The target is a TonB C-terminal domain-containing protein from Burkholderiales, possibly one domain of a longer chain.

Target sequence: MRHAITVLAAASLLAACQSTPPPALNTPTSAPPRTPAAIQLAASIDAYKSLVAQQIMAANAEYIFSGRLPPMLPAIVVLDLSVGPDGELKSVHVHRSRDSEASAAALAAVRRVPVFFPPAAHLMRRHARTFDFSETFLFNDQYRFQLRTLSGPQ

Starting 94-residue minibinder: MIILYGKEEDKEFEVKIEKLPDGKYKFTFTYGNRKKKVKITITRPNVSPSLIKKQLKNAAENLLDNYGFDSGKAKIKYGDSEWEDVTLESIIEQ

Structure prediction before any mutation:
């Protein structure tokens, strides 16, 4: 339990490889004039979508697959979800799909979640009644899925 | 603590709502049969009695529509009280 040092060895780094060309890159201090609120919303939106995706996966344990994505995915379904301020699913629609069976499976997977999604009020625009976002279902040839939000590039 | 429980043939469910010492509420949905196991937990601040009712209603609708508890027979318990027989439909209509 005393391996505190191992991590720092990499730091040496440094600098040496620097990369003369990207010195501007290690100056995020000249970052774009984006407001802190806009940056927080993007980070919060990503965290929110992750929590939703984890709930969908938990409700569909026998319908998911693990491991790397196949090189050619048989079906991809994009759903648009709308949730209320307390996380209640208000609607779910197929935005894009070429496979009606996969579409039905994706809709069923979302509707199978038996608790409200996390609170969304803090992510909503002024006067909005819902928080809207999308999720992409990546199906294998057995109609088991991964969610793009939780699936990294392979 | 609120527990909604039901059992049919080889499957059962439990919806548990617990008030934690810090004032937050923990919602747990559990469903099991021979092929499918589901457990979903979420902890929420600022929970009102009306939100608890909405969550129970939503879970009851889901159990009927998507999990196949067609009889709707269930039991509910509030804190240390005795179990009360209810139906999922009565929870939806409360």
């Amino acid at each position: 339990m005393r391996h505190a040092i191992t991590v720092l060895a990499a730091a040496s780094l440094l600098a040496a490889c620097q990369s003369t060309p990207p010195p501007a890159l290690n100056t995020p201090t000249s970052a774009p004039p984006r407001t802190p609120a806009a940056i927080q919303l993007a980070a919060s939106i990503d965290a929110y979508k992750s929590l939703v995706a984890q709930q969908i996966m938990a409700a569909n344990a026998e319908y998911i697959f693990s491991g790397r994505l196949p090189p050619m995915l048989p079906a991809i379904v994009v759903l648009d979800l709308s949730v209320g301020p307390d996380g209640e699913l208000k609607s779910v629609h197929v935005h894009r799909s070429r496979d009606s069976e996969a579409s039905a499976a994706a809709l069923a997977a979302v509707r199978r979640v038996p608790v409200f999604f996390p609170p969304a009020a803090h992510l909503m625009r002024r006067h909005a009644r819902t928080f809207d976002f999308s999720e992409t279902f990546l199906f294998n040839d057995q109609y088991r899925f991964q969610l793009r939000t939780l699936s990294g590039p392979q | 603590m609120i527990i909604l429980y039901g059992k049919e043939e080889d499957k059962e469910f439990e919806v548990k709502i617990e008030k934690l010492p810090d004032g937050k509420y923990k919602f747990t949905f559990t469903y099991g049969n021979r092929k499918k196991k589901v457990k979903i937990t979420i902890t929420r601040p600022n929970v009102s009695p009306s939100l608890i009712k909405k969550q129970l209603k939503n879970a009851a609708e889901n159990l009927l529509d998507n999990y196949g508890f067609d009889s709707g027979k269930a039991k509910i318990k509030y804190g240390d009280s005795e179990w009360e027989d209810v139906t999922l439909e009565s929870i939806i209509e409360q």

The site centres on the target loop from Val113 to Pro119, flanked by acidic Asp86 and Glu88 and by helical residues including Ala58, Ala59 and Arg112. The binder meets it mainly with strand 4 and helix 1. All structures and outcomes here are model predictions, so experiments might show different effects.

Each step modifies the reference, the best design so far, and is compared with it.

## Step 1

What happens with T43I in strand 4 and Q55F in helix 1?

Result: The pair is predicted to be beneficial and becomes the reference. Binder Phe55 gives up glutamine's hydrogen bond to the backbone of target Phe116 but still packs against that residue, plausibly a good aromatic match. Binder Ile43 grazes target Ile39 and Gln40, whereas threonine had no steady contact. The pose shifts, shedding some contacts elsewhere, and neither substitution can be credited alone.

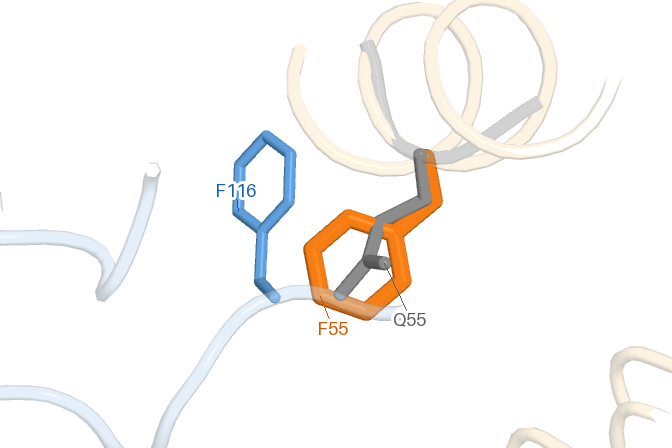
Q55F beside target Phe116, with the old binder overlaid on the new pose: old side chain gray, new one orange, target residues blue. Only one of the repeated predictions is pictured each time, with dashes for its possible hydrogen bonds; the text goes by what most predictions agree on, which may be fewer bonds.

## Step 2

How does L51D in helix 1 fare?

Result: This variant is expected to be a much weaker binder. Binder Leu51 packs against target Asp86 and Phe116, while the aspartate version has no reliable pose. It probably loses nonpolar packing and brings like charges together.

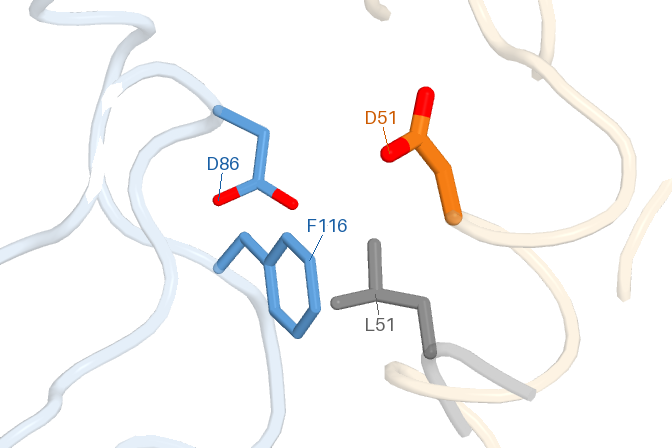
L51D with target Asp86 and Phe116.

## Step 3

What does F55A do in the same helix?

Result: It is predicted to be strongly deleterious. Binder Phe55 rests on target Phe116, and with alanine the binder cannot be placed confidently. A methyl group is presumably too small to cover that ring.

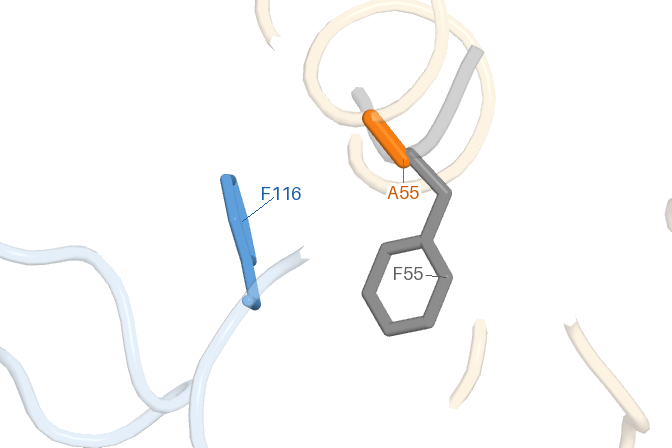
F55A with target Phe116.

## Step 4

What follows from Y5W in strand 1 with I40R in strand 4?

Result: A much weaker binder is expected, with no dependable pose. Binder Tyr5 has no steady target contact, but Ile40 nestles against target Ala58, Ala59, Pro114 and Val115. Placing a charge in that nonpolar patch is the likelier problem, though the substitutions are not separated.

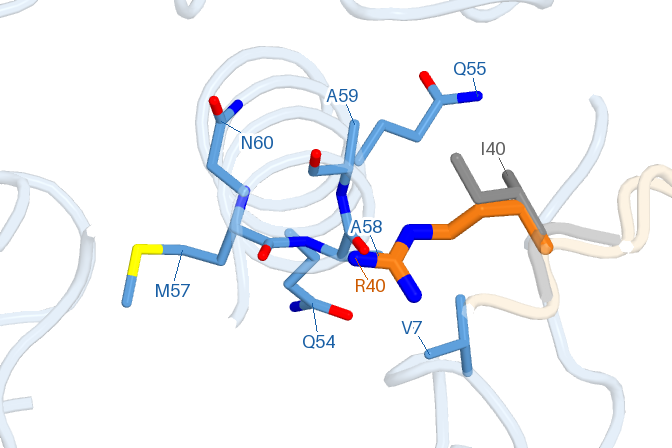
I40R overlaid on the earlier pose, near target Gln54, Gln55, Met57, Ala58, Ala59 and Asn60.

## Step 5

How does K54Q in helix 1 compare?

Result: The substitution is predicted to be highly deleterious. Binder Lys54 packs on target Phe116, and glutamine leaves the binding geometry uncertain. Lysine's positive charge may suit nearby target Asp86 and Glu88, even without a steady salt bridge in this reference.

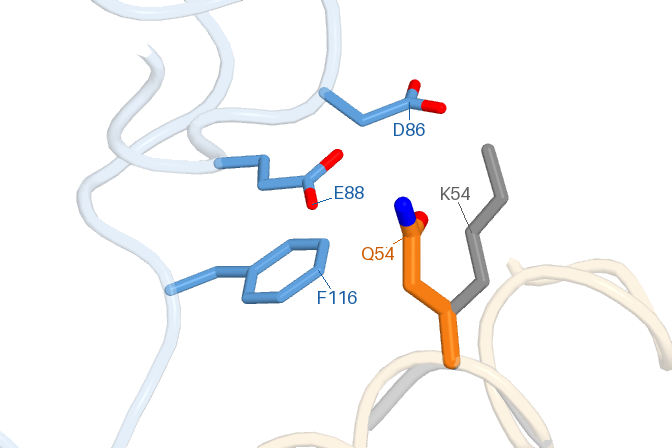
K54Q overlaid on the earlier pose, with target Asp86, Glu88 and Phe116.

## Step 6

What is the effect of N58Y and A59V, neighbours in helix 1?

Result: The variant is expected to be a stronger binder and becomes the reference. Binder Asn58 hydrogen-bonded to the backbone of target Pro114 and packed on Phe116. Tyrosine spreads across target Glu88, Pro114, Val115 and Phe116 and hydrogen-bonds to the Leu89 backbone. Binder Val59 packs on target Val115, where alanine only brushed Pro114.

The pose shifts: binder Lys54 regains a salt bridge to target Glu88, while binder Ile40 leaves target Ala58 and Ala59. Broader coverage of the nonpolar loop probably helps, but the credit belongs to the pair.

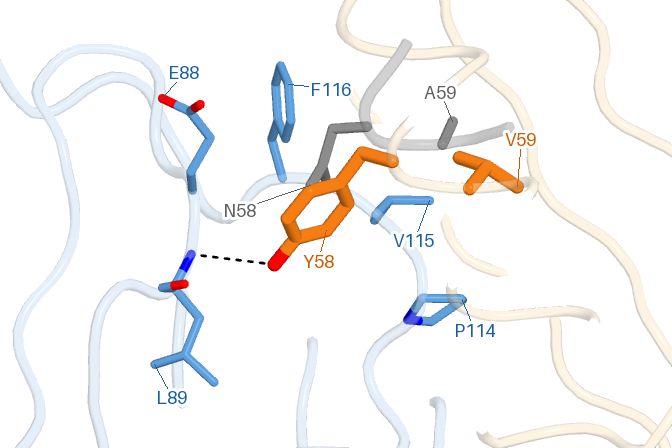
N58Y and A59V with target Glu88, Leu89, Pro114, Val115 and Phe116.

## Step 7

What comes of F29M in strand 3 with Y78E in strand 5?

Result: Together they are predicted to be strongly deleterious. Binder Met29 retains phenylalanine's contacts with target Pro114 and Val115, and neither residue at binder position 78 steadily touches the target. The pose moves, and binder Lys36 stops packing on target Glu62. These contacts do little to explain so large an effect.

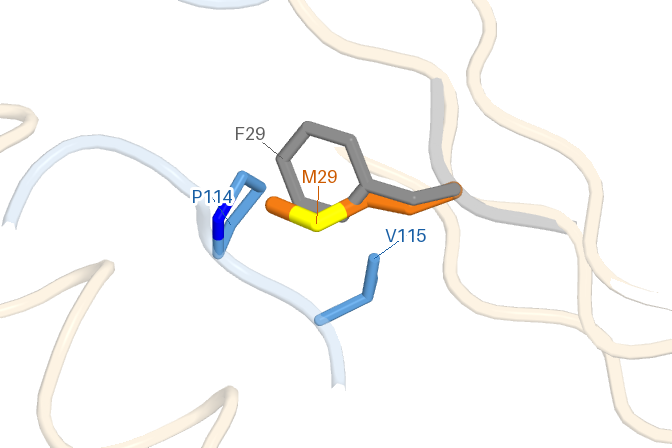
F29M with target Pro114 and Val115, the old binder overlaid on the new pose.

## Step 8

What does I43L do in strand 4?

Result: Much weaker binding is expected. Leucine skims target Ile39 and Gln40, while this reference's isoleucine has no steady contact. As the pose shifts, the salt bridge from binder Arg44 to target Asp86 disappears, as does the hydrogen bond from binder Tyr58 to target Leu89. Isoleucine's beta-branched shape, which favors strands, may matter more than direct contact.

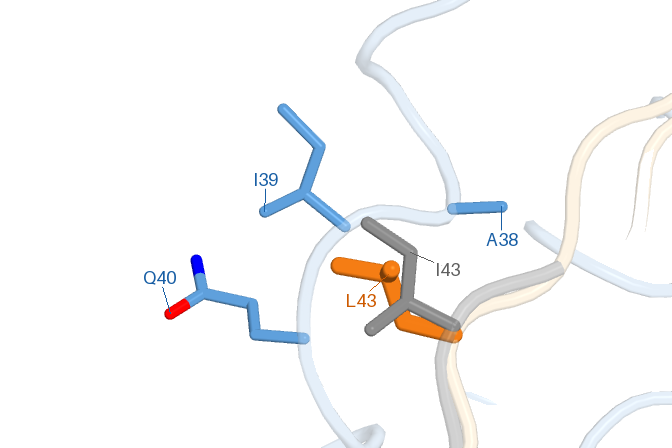
I43L with target Ala38, Ile39 and Gln40, the old binder overlaid on the new pose.

## Step 9

How do K16I in strand 2 and R44D in strand 4 fare?

Result: The combination is predicted to be highly deleterious. Binder Arg44 forms a salt bridge and a backbone hydrogen bond with target Asp86 and packs on Pro119. Aspartate keeps none of these, and the pose changes. Binder position 16 makes no steady contact either way, so charge reversal is the likelier, though unisolated, cause.

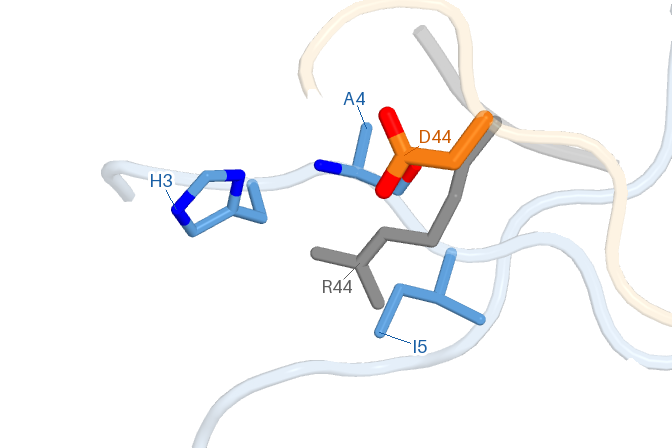
R44D with target His3, Ala4 and Ile5, the old binder overlaid on the new pose.

## Step 10

What about I43R in strand 4?

Result: This variant is expected to bind far more weakly. Neither side chain steadily contacts the target, yet the shifted binder loses its Lys36 salt bridge to target Glu62 and its Tyr58 hydrogen bond to target Leu89. An indirect effect on the strand is plausible.

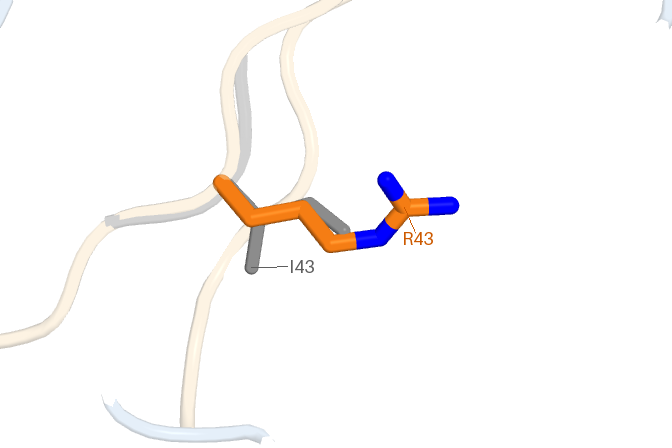
I43R, the old binder overlaid on the new pose, with no target residue close enough to draw.

## Step 11

What does Y78I change in strand 5?

Result: It is predicted to be neutral, so the reference stays. Binder position 78 remains off the interface, although the pose shifts and binder Lys36 trades its salt bridge with target Glu62 for proximity to like-charged Arg112. Tyrosine itself seems dispensable here, which leaves open whether glutamate contributes to the outcome of step 7.

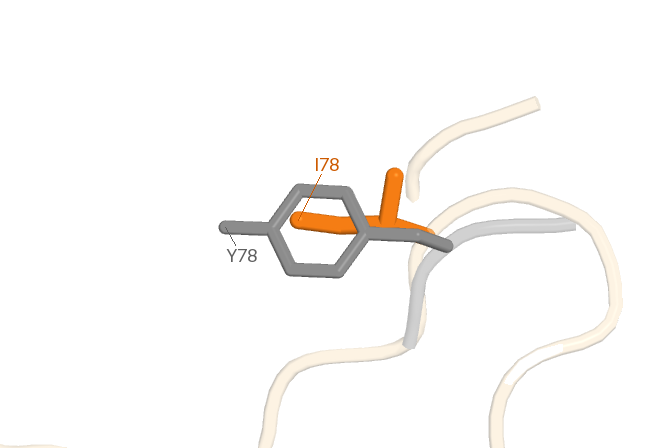
Y78I, the old binder overlaid on the new pose, with no target residue within drawing range.

## Step 12

What happens with M1Q at the N-terminus and N62F in helix 1?

Result: The pair is expected to give a much weaker binder, and no convincing pose emerges. Binder Met1 has no steady target contact, while Asn62 packs on target Pro114. A bulky ring may crowd this part of the loop, though N62F is not tested alone.

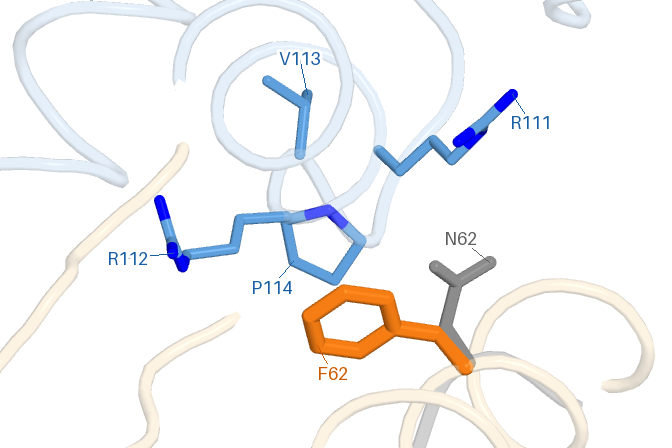
N62F overlaid on the earlier pose, with target Arg111, Arg112, Val113 and Pro114.

## Step 13

How do E18N in strand 2 and E84Q in strand 6 compare?

Result: Their combined effect is predicted to be neutral, and they are not kept. Neither binder position steadily touches the target before or after, which may explain why both charges can go. A pose shift brings binder Lys24 against target Gln40.

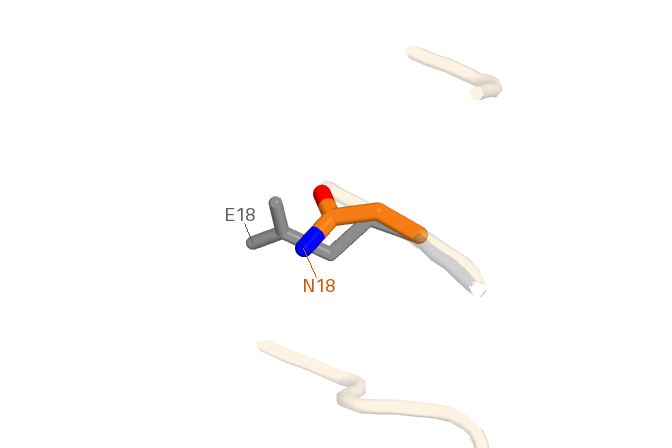
E18N, the old binder overlaid on the new pose, with no target residue near enough to show.

## Step 14

What is the effect of V38E in strand 4?

Result: A strongly deleterious effect is predicted. Binder Val38 lightly touches target Ala58 and Ala59, and the glutamate variant has no trustworthy pose. Those small nonpolar side chains probably offer nothing to compensate for a nearby charge.

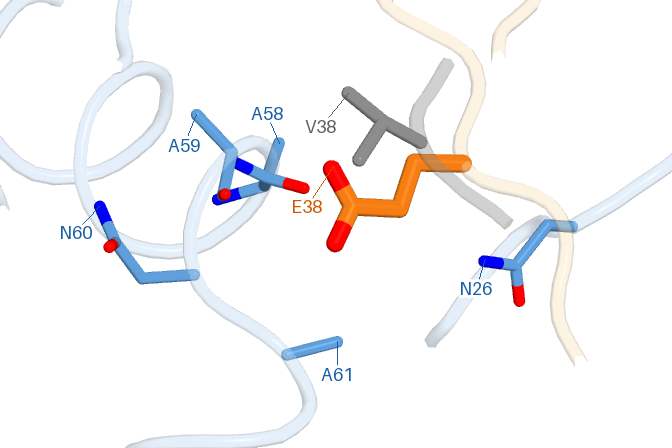
V38E overlaid on the earlier pose, near target Asn26, Ala58, Ala59, Asn60 and Ala61.

## Step 15

How does E93L in helix 2 fare?

Result: Predicted binding is essentially unchanged, and the reference stands. The pose shifts, but neither glutamate nor leucine steadily contacts the target, so the added nonpolar surface apparently goes unused.

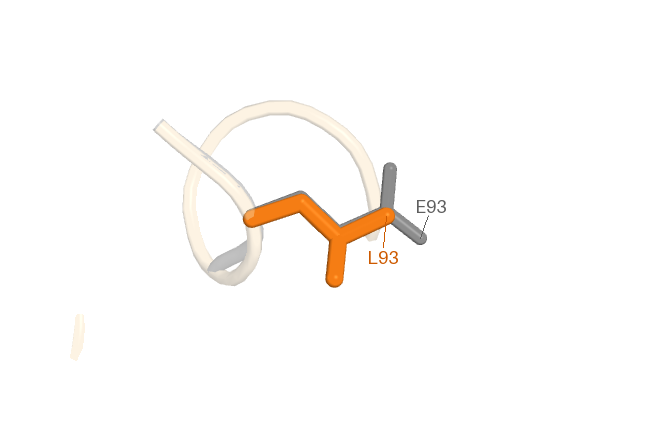
E93L, the old binder overlaid on the new pose, with no target residue close enough to draw.

## Step 16

What follows from I43M in strand 4?

Result: A far weaker binder is expected. Methionine adds glancing contacts with target Ala37, Ala38 and Gln40. However, in the shifted pose binder Phe55 leaves target Phe116 and binder Lys36 leaves target Glu62. Like leucine and arginine, methionine lacks beta-branching, which could explain their shared outcome.

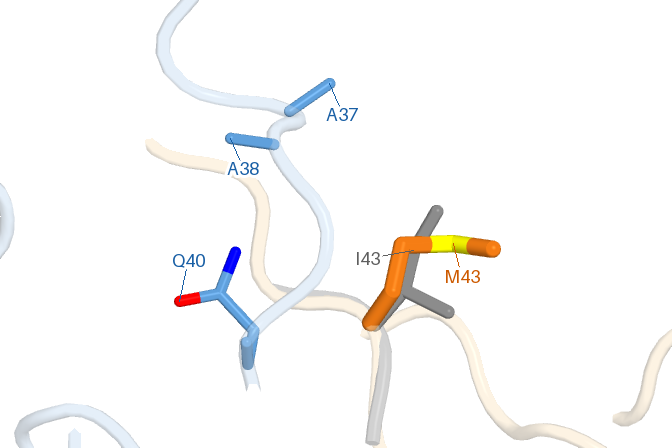
I43M with target Ala37, Ala38 and Gln40, the old binder overlaid on the new pose.

## Step 17

What does T41S do in strand 4?

Result: It is predicted to be beneficial and becomes the reference. Binder Thr41 had no steady contact, whereas serine packs on target Ala38 and makes a backbone-to-backbone hydrogen bond with Ile39. Removing a methyl group may let the chains approach more closely. In the shifted pose, binder Ile40 and Ile42 gain packing on target Ala58 and Pro118, respectively. Losses include the binder's Arg44 salt bridge and Tyr58 hydrogen bond, so neither appears essential.

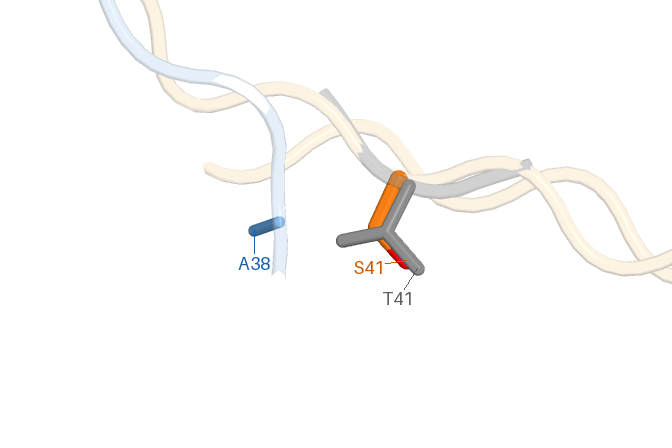
T41S with target Ala38.

## The final design

The best design carries T41S, T43I, Q55F, N58Y and A59V. It has a confidently modelled interface and is expected to be a much stronger binder than the start.

Final sequence: MIILYGKEEDKEFEVKIEKLPDGKYKFTFTYGNRKKKVKISIIRPNVSPSLIKKFLKYVAENLLDNYGFDSGKAKIKYGDSEWEDVTLESIIEQ

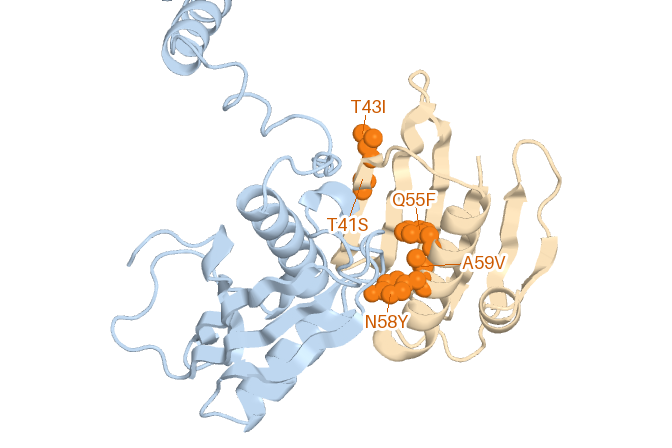
The final complex, with the target pale blue, the binder pale orange and side chains that differ from the start as orange spheres.

## What this target wants

The predictions favor nonpolar coverage of target Pro114, Val115 and Phe116. The binder supplies this through aromatic Phe29, Phe55 and Tyr58 and aliphatic Ile40, Leu51 and Val59, although several of these are only varied in pairs. They also favor positive side chains at binder positions 44 and 54, beside target Asp86 and Glu88.

Along binder strand 4, small Ser41 and beta-branched Ile43 are preferred, and both finally form backbone hydrogen bonds with target Ile39. At the other edge, binder Asn66 and Tyr67 hydrogen-bond to the backbone of target Arg111 and Arg112, respectively, but are never varied.

The predictions argue against acidic residues at binder positions 38 and 51, alanine at 55, glutamine at 54, and leucine, methionine or arginine at 43. Arg40, Asp44, Phe62, Met29 and Glu78 in the binder also warrant caution, on evidence from paired substitutions only.